Side-chain edits to a minibinder against a UspA domain-containing protein

The target was a UspA domain-containing protein from Rhodobacterales. Its site comprised a strand near the C-terminus, neighbouring helices and loops, and the N-terminus. The binder had 66 residues.

Target sequence: MFKHIMIPVDLRLPDPVPKALKLAIKFARTDGARLTLVNVYGEQASDAPGGKAAEEMVAVLAREIGAGLGNPVDGIAIYSVDIAAEVDSILAKTAEEIEADLVVVGSHAPRLLDYIFSSHGGYLVRHSKASVFVVR

Starting binder: MSLLKFKFKKIKAGGLDFEVYETENGVVIIYEDDIFFLSSKNHSLEDLFEEFLSFVAVLKEAEEED

Predicted starting complex, target first:
Amino acid sequence: MFKHIMIPVDLRLPDPVPKALKLAIKFARTDGARLTLVNVYGEQASDAPGGKAAEEMVAVLAREIGAGLGNPVDGIAIYSVDIAAEVDSILAKTAEEIEADLVVVGSHAPRLLDYIFSSHGGYLVRHSKASVFVVR
Amino acid sequence: MSLLKFKFKKIKAGGLDFEVYETENGVVIIYEDDIFFLSSKNHSLEDLFEEFLSFVAVLKEAEEED
Repeated sequence: MFKHIMIPVDLRLPDPVPKALKLAIKFARTDGARLTLVNVYGEQASDAPGGKAAEEMVAVLAREIGAGLGNPVDGIAIYSVDIAAEVDSILAKTAEEIEADLVVVGSHAPRLLDYIFSSHGGYLVRHSKASVFVVR
Repeated sequence: MSLLKFKFKKIKAGGLDFEVYETENGVVIIYEDDIFFLSSKNHSLEDLFEEFLSFVAVLKEAEEED
């Protein structure tokens, strides 16, 4: 039974809500787990939200999900100079710091075994004590 | 490359078909395109089994919602 679930989220969520986030919410409800949304942001695009905006947006999303869930839901925003280079290590470190026992990530990579060993999920499997759910 | 040395199995649970791969750090479970890694680093076998059952329950609920 999971106690604390972490999921990285994009602040520009499409409508409908991504499959990974829907499944993370279902896991939290099924197990009575707390849920932490993590946004990793940078300044690589001029239209990306700044740090204060990212913190506010993920907090709003966490509040909306928490209203329907009944479990604690938190949001954190973490700055990265180079998201592509750092996101895996940031997520692994954050999962350890908040003591998450499940990390849910979305992926679009088509090859199953390459998926485990070369994706965000693969890095978390190698470097974290948490279980990992990779949603496609 | 120790993660490349693992066994493969097909199993059924809750009426669903799963592919299972053993690794040195846990068990990889695959349902359709979704991948679930159950870490053995800090979990008993009973904990891992309960986590798998939770995974099956979540998948079945998601299918019922269309």

All structures, and all judgments of whether binding rose, fell or held, were computed rather than measured. Each trial edited the best binder so far, called the reference, and was compared with it.

Trial 1 changed Asp33 to Glu, Ser39 to Gln and Phe55 to His. On the target, Asp33 had touched Arg136, Ser39 had hydrogen-bonded to Lys129 and Ser131, and Phe55 had rested against Phe27 and Phe133. The set seemed, in prediction, to hurt binding. No reliable pose emerged; polar histidine may have suited the aromatic patch poorly.

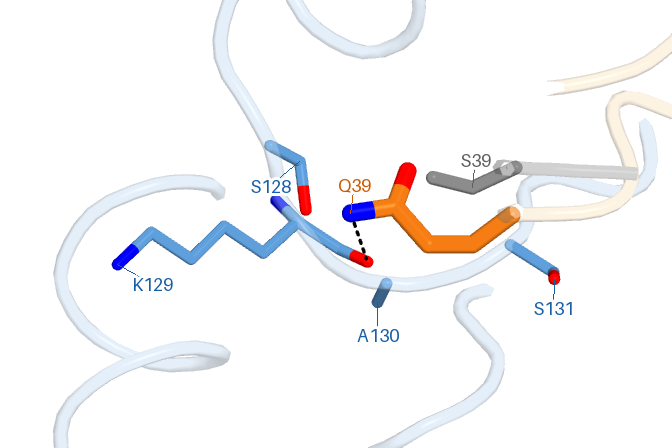
Ser39 to Gln near target Ser128 to Ser131, with the old side chain gray, the new one orange and target residues blue. Dashes in these pictures mark polar contacts in a single prediction; the description keeps to bonds found in a majority of the models.

Trial 2 changed His43 to Asn, Glu51 to Asn and Val58 to Lys. His43 had grazed target Ser131, Glu51 had met Phe2, and Val58 had lain against Lys26, Phe27 and Thr30. The variant was predicted to bind much like the reference. Lys58 formed a salt bridge with target Asp31, but it and binder Ala62 lost contact with Lys26, perhaps an even trade.

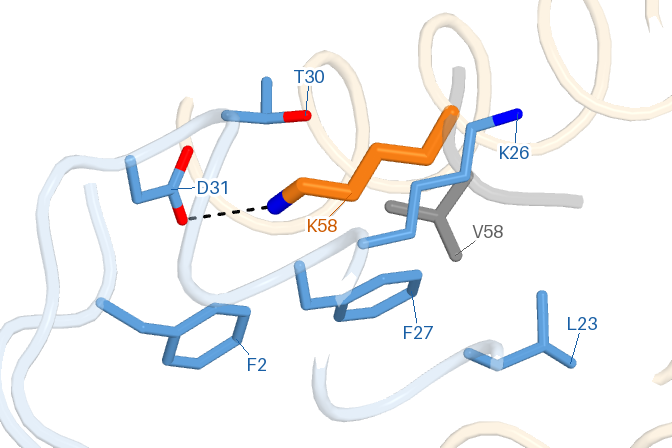
Val58 to Lys near target Lys26, Phe27, Thr30 and Asp31.

Trial 3 changed Phe6 to Leu, Phe36 to Val and Val58 to Ile. Phe6 had touched target Phe117; Phe36 had covered Phe2, Val132 and Phe133; and Val58 had met the Lys26 helix. Per the model, affinity was probably unaltered. Ile58 kept the same partners, Val36 retained only Phe133, and Leu6 lost Phe117, suggesting that some aromatic bulk was dispensable.

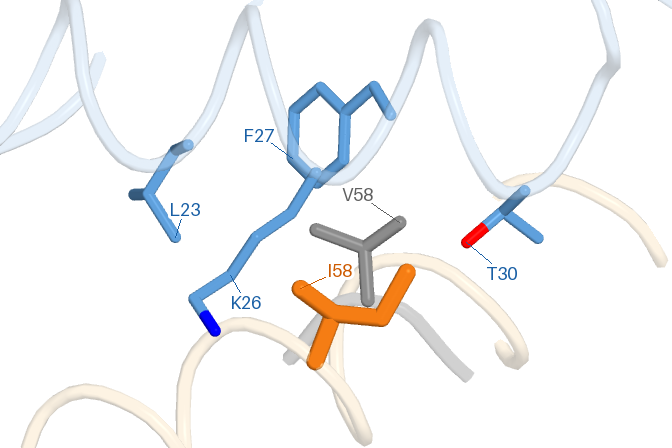
Val58 to Ile near target Leu23, Lys26, Phe27 and Thr30.

Trial 4 changed Phe36 to Val, Ser39 to Asn and Phe55 to Gln. Both phenylalanines had contacted target Phe133, and Ser39 had bonded to Lys129 and Ser131. The edits left the predicted hold looser, with no dependable pose. Since Val36 had been tolerated earlier, suspicion fell on the other edits, particularly the polar amide replacing Phe55.

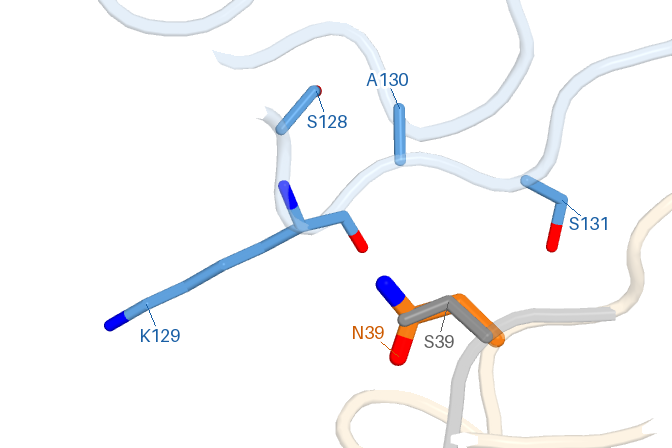
Ser39 to Asn near target Ser128 to Ser131.

Trial 5 changed Phe6 to Leu, His43 to Asp and Phe55 to Tyr. The old residues had touched target Phe117, Ser131 (lightly) and the Phe27–Phe133 patch, respectively. Computationally, the variant bound unfavorably compared with the reference and could not be placed with confidence. Burying a tyrosine hydroxyl may have been costly, although Asp43 could also have contributed.

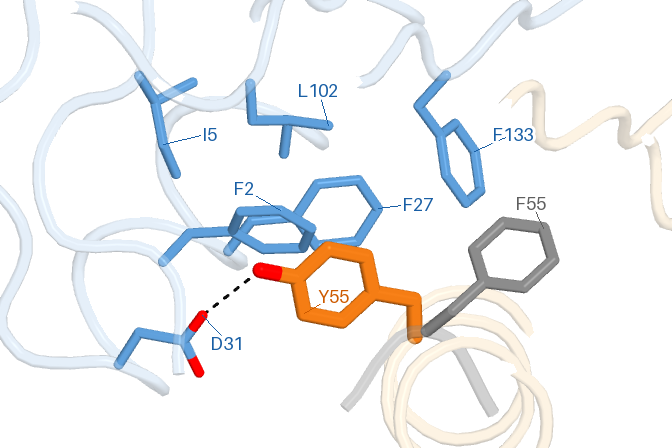
Phe55 to Tyr near target Phe2, Phe27, Leu102 and Phe133.

Trial 6 changed only Glu61 to Lys, at a helix position with no persistent target contact. The predicted outcome for engagement was essentially no change. Lys61 found no lasting partner either, probably explaining why the charge reversal was tolerated.

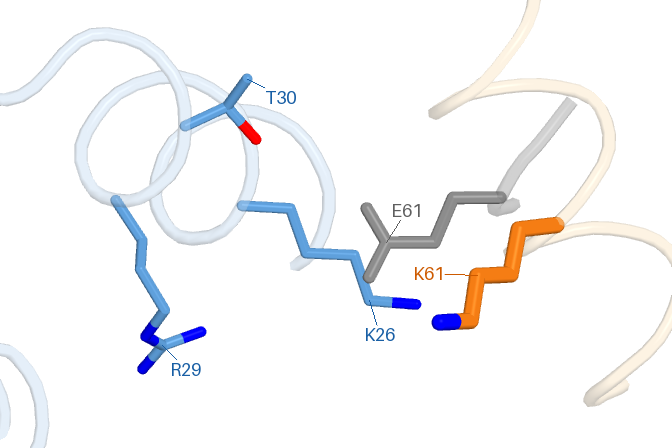
Glu61 to Lys near target Lys26, Arg29 and Thr30.

Trial 7 changed Leu3 to Ile, Asn25 to Ile and Ile35 to Val. Leu3 and Asn25 had brushed target Phe117 and Val125, while Ile35 had contacted Leu112 and Ile116 and paired backbones with Val134. The modelled edits seemed to hurt binding. Without a trustworthy pose, contacts could not explain the loss.

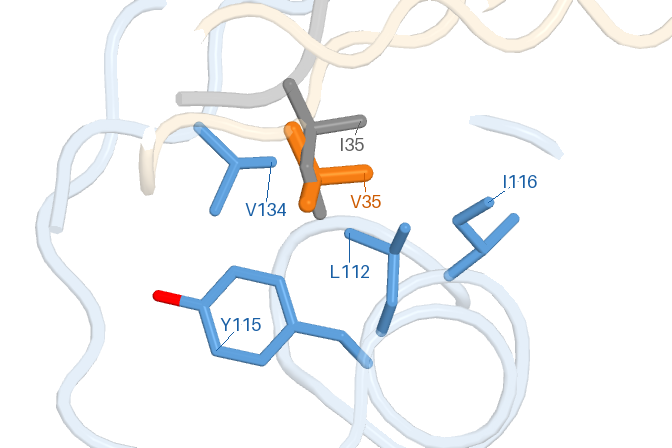
Ile35 to Val, overlaid on the reference pose, near target Leu112, Tyr115, Ile116 and Val134.

Trial 8 changed Phe6 to Tyr, Ile35 to Gly and Glu61 to Ala. Phe6 had met target Phe117, Ile35 had met Leu112, Ile116 and Val134, and Glu61 had lacked a partner. Predicted binding was about as tight as before. Tyr6 kept Phe117, and Gly35 kept only the backbone bond to Val134. That bond apparently mattered more than the isoleucine side chain.

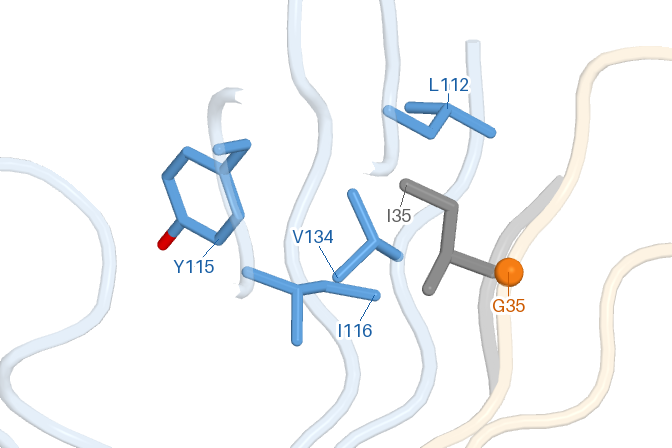
Ile35 to Gly near target Leu112, Tyr115, Ile116 and Val134.

Trial 9 changed Tyr21 to Ser, His43 to Phe and Glu51 to Thr. Tyr21 had leaned on target Leu113, His43 had skimmed Ser131, and Glu51 had touched Phe2. Per the model, the set probably boosted affinity, and it became the reference. The pose shifted and Ser21 lost Leu113, but Phe43 and Thr51 both met target Phe2, with Thr51 also hydrogen-bonding to the Met1 backbone. Better coverage of this nonpolar N-terminus was a plausible cause.

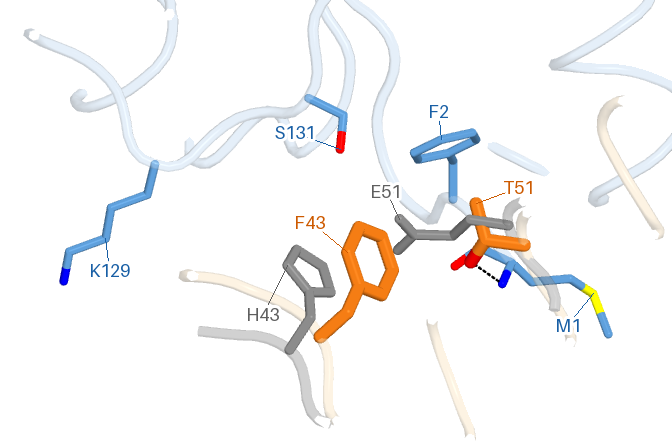
Glu51 to Thr and His43 to Phe near target Met1, Phe2, Lys129 and Ser131.

Trial 10 changed Asp34 to Ser, Ser39 to Asn and Glu63 to Asn. Asp34 had formed a salt bridge with target Lys19, touched Phe133 and Val135, and bonded to the Arg136 backbone. Ser39 had bonded through its backbone to Ser131, and Glu63 had been free. The edits left the predicted hold tighter and were carried forward. Ser34 gave up Lys19 and Val135, while Asn39 added hydrogen bonds to the backbones of target Ser128 and Ala130 and contact with Lys129. An amide suits exposed backbone, and this may have outweighed the lost salt bridge.

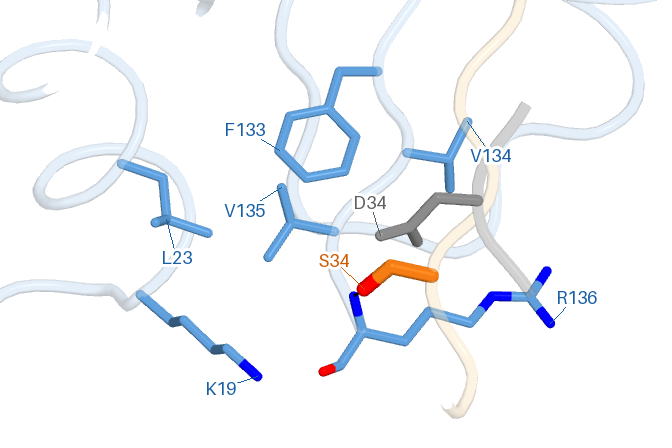
Asp34 to Ser near target Lys19, Leu23 and Phe133 to Arg136.

Trial 11 changed Phe36 to Asn, Phe37 to Lys and Glu65 to Asn. Phe36 had covered target Phe2, Val132 and Phe133; Phe37 had contacted Ile116 and Phe117 and paired backbones with Val132; and Glu65 had bridged to Lys26. Computationally, the variant bound far less favorably than the reference, with no credible pose. Polar and charged groups probably fitted badly on the greasy surfaces flanking the target strand.

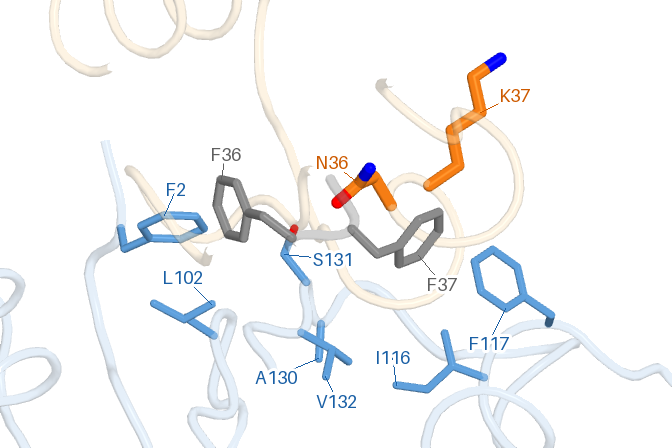
Phe37 to Lys and Phe36 to Asn, overlaid on the reference pose, near target Phe2, Ile116, Phe117 and Val132.

Trial 12 changed Ser34 to Ala, Ile35 to Thr and Phe55 to Met. Ser34 had engaged target Phe133 and Arg136, Ile35 only the Val134 backbone, and Phe55 both Phe27 and Phe133. The predicted outcome was an improvement, and this became the reference. Ala34 kept only Phe133, Thr35 added Leu113, and Met55 added Phe2 and Leu102, while binder Phe36 withdrew from Phe2 and Val132. Flexible, nonpolar methionine may have filled the pocket better, though no edit was isolated.

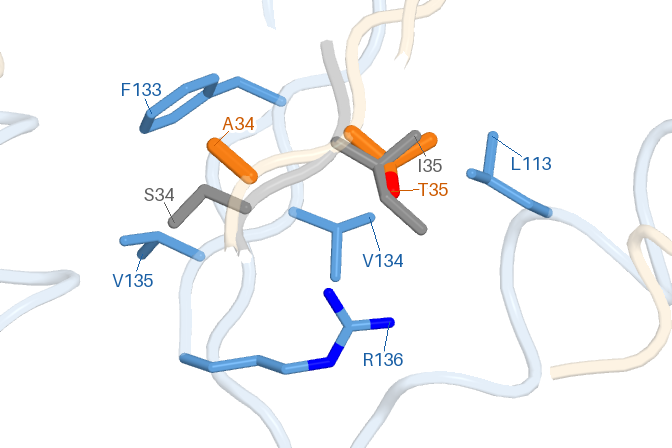
Ile35 to Thr and Ser34 to Ala near target Leu113 and Phe133 to Arg136.

Trial 13 changed Lys5 to Met, Phe36 to Tyr and Phe43 to Met. Lys5 had bonded to the target Phe117 backbone, Phe36 had touched Phe133, and Phe43 had covered Met1 and Phe2. In the prediction, the set seemed to hurt binding. Tyr36 kept Phe133, but Met5 lost its bond and Met43 left the target's N-terminus, either of which might explain the decline.

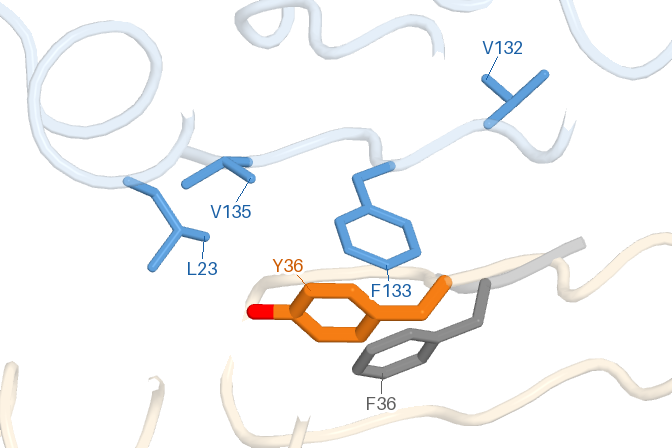
Phe36 to Tyr near target Leu23, Val132, Phe133 and Val135.

Trial 14 changed Ala34 to Leu, Asn42 to Glu and Ala62 to Leu. Ala34 had touched target Phe133, Asn42 had bonded to the Lys129 backbone, and Ala62 had sat against Lys22, Leu23 and Lys26. The variant was predicted to bind more loosely. Leu34 reached target Leu23 and Val135, but Glu42 disengaged, Leu62 kept only Leu23, and binder Phe37 lost Phe117 and Val132 as the pose moved. The larger side chains may have pushed the binder out of position.

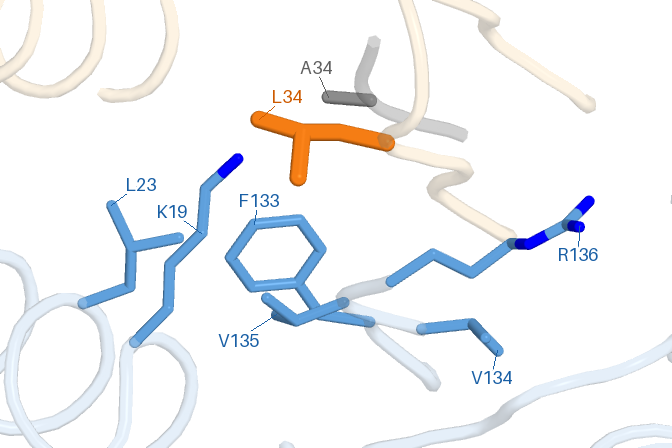
Ala34 to Leu near target Lys19, Leu23 and Phe133 to Arg136.

Trial 15 changed Val28 to Ile, Phe36 to Gly and Glu61 to Ala. Val28 had touched target Phe117, Phe36 had touched Phe133, and Glu61 by then had a salt bridge with Lys26. Per the model, affinity probably fell sharply, and no reliable pose remained. Glycine may have both uncovered target Phe133 and destabilized the binder's pairing strand.

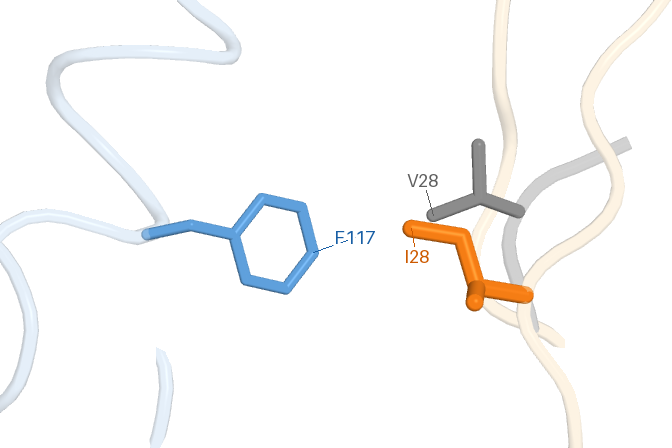
Val28 to Ile, overlaid on the reference pose, near target Phe117.

Trial 16 changed Val28 to Ile, Ala62 to Asp and Asp66 to Trp. Val28 had met target Phe117, Ala62 had nestled by Lys22, Leu23 and Lys26, and Asp66 had bridged to Lys22. The edits left the modelled hold looser. Ile28 kept Phe117 and Asp62 paired with Lys26, but both links to Lys22 vanished, as did a bond from binder Asn63 to Lys19. The new salt bridge apparently did not compensate.

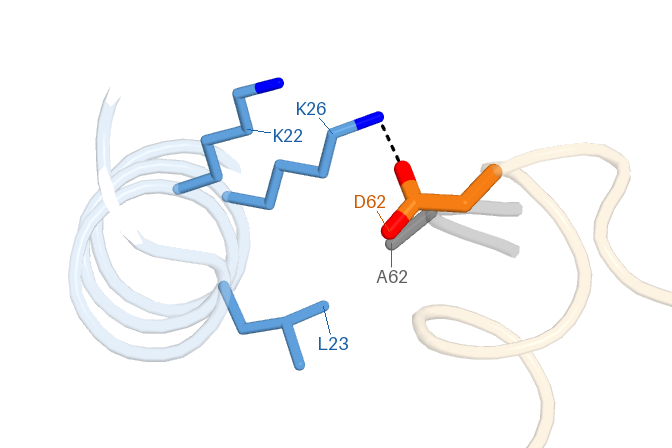
Ala62 to Asp near target Lys22, Leu23 and Lys26.

Trial 17 changed only Phe37 to Leu. The ring had contacted target Phe117, Val125 and Val132, and its backbone had paired with Val132. Computationally, the variant bound far less favorably than the reference. Leu37 kept the pairing but lost Val125, and binder Asn39 lost Ala130. Such modest changes did not fully explain the drop, which suggested a need for the ring's size and flat shape.

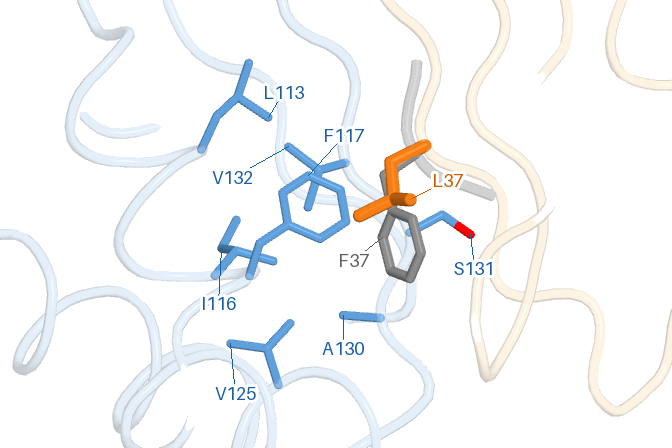
Phe37 to Leu near target Phe117, Val125, Ala130 and Val132.

Trial 18 changed only Phe36 to Val, where the ring still touched just target Phe133. The predicted outcome was an improvement, and the edit was kept. Val36 retained Phe133, while binder Asp33 gained a salt bridge with target Lys19 and backbone pairing with Arg136. Valine favors strands, and with Met55 now covering target Phe2, its smaller size may have let the strand settle. That context could explain why sets containing Val36 had not helped earlier.

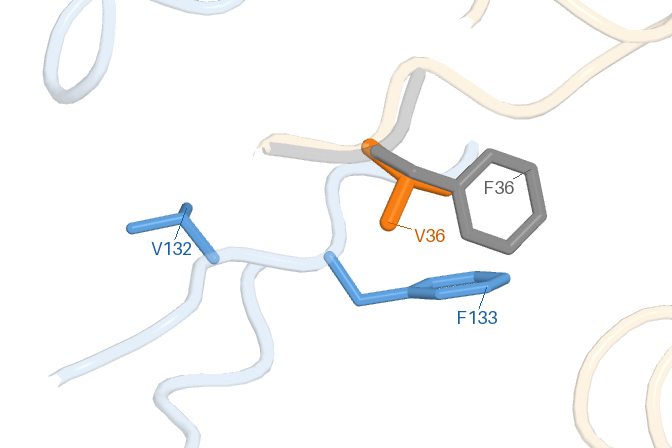
Phe36 to Val near target Val132 and Phe133.

The best design combined the edits of trials 9, 10, 12 and 18. It was predicted to bind far better than the starting binder, with a confidently modelled interface.

Final binder: MSLLKFKFKKIKAGGLDFEVSETENGVVIIYEDATVFLNSKNFSLEDLFETFLSMVAVLKEANEED

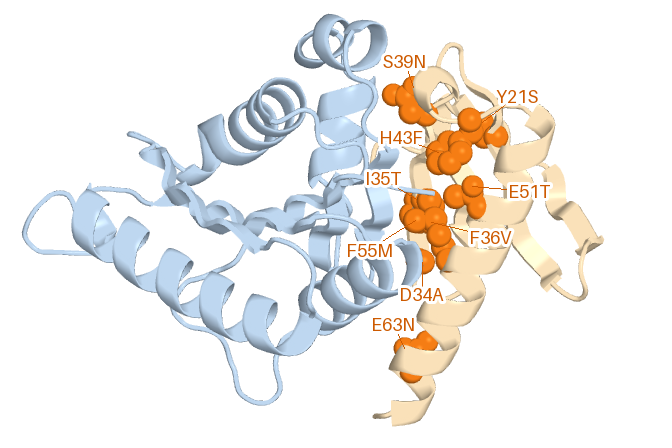
The final complex, with the target pale blue, the binder pale orange and side chains differing from the start as orange spheres.

Overall, the predictions favored a binder strand pairing through positions 33, 35 and 37 with the backbones of target Arg136, Val134 and Val132. Position 37 needed phenylalanine against target Phe117, the clearest single-edit result, and position 36 preferred compact, nonpolar valine against Phe133. The remaining preferences came from grouped edits and were less certain. They included small residues at 34 and 62, threonine at 35 beside target Leu113, and asparagine at 39 for the backbone of the Ser128–Ala130 loop. Methionine at 55 suited the pocket of target Phe2, Phe27, Leu102 and Phe133, with binder Phe43 and Thr51 also covering Phe2. Acidic residues at 33, 61, 65 and 66 complemented target Lys19, Lys22 and Lys26. The predictions disfavored leucine or lysine at 37, glycine or asparagine at 36, polar groups at 55, and added bulk at 34 and 62.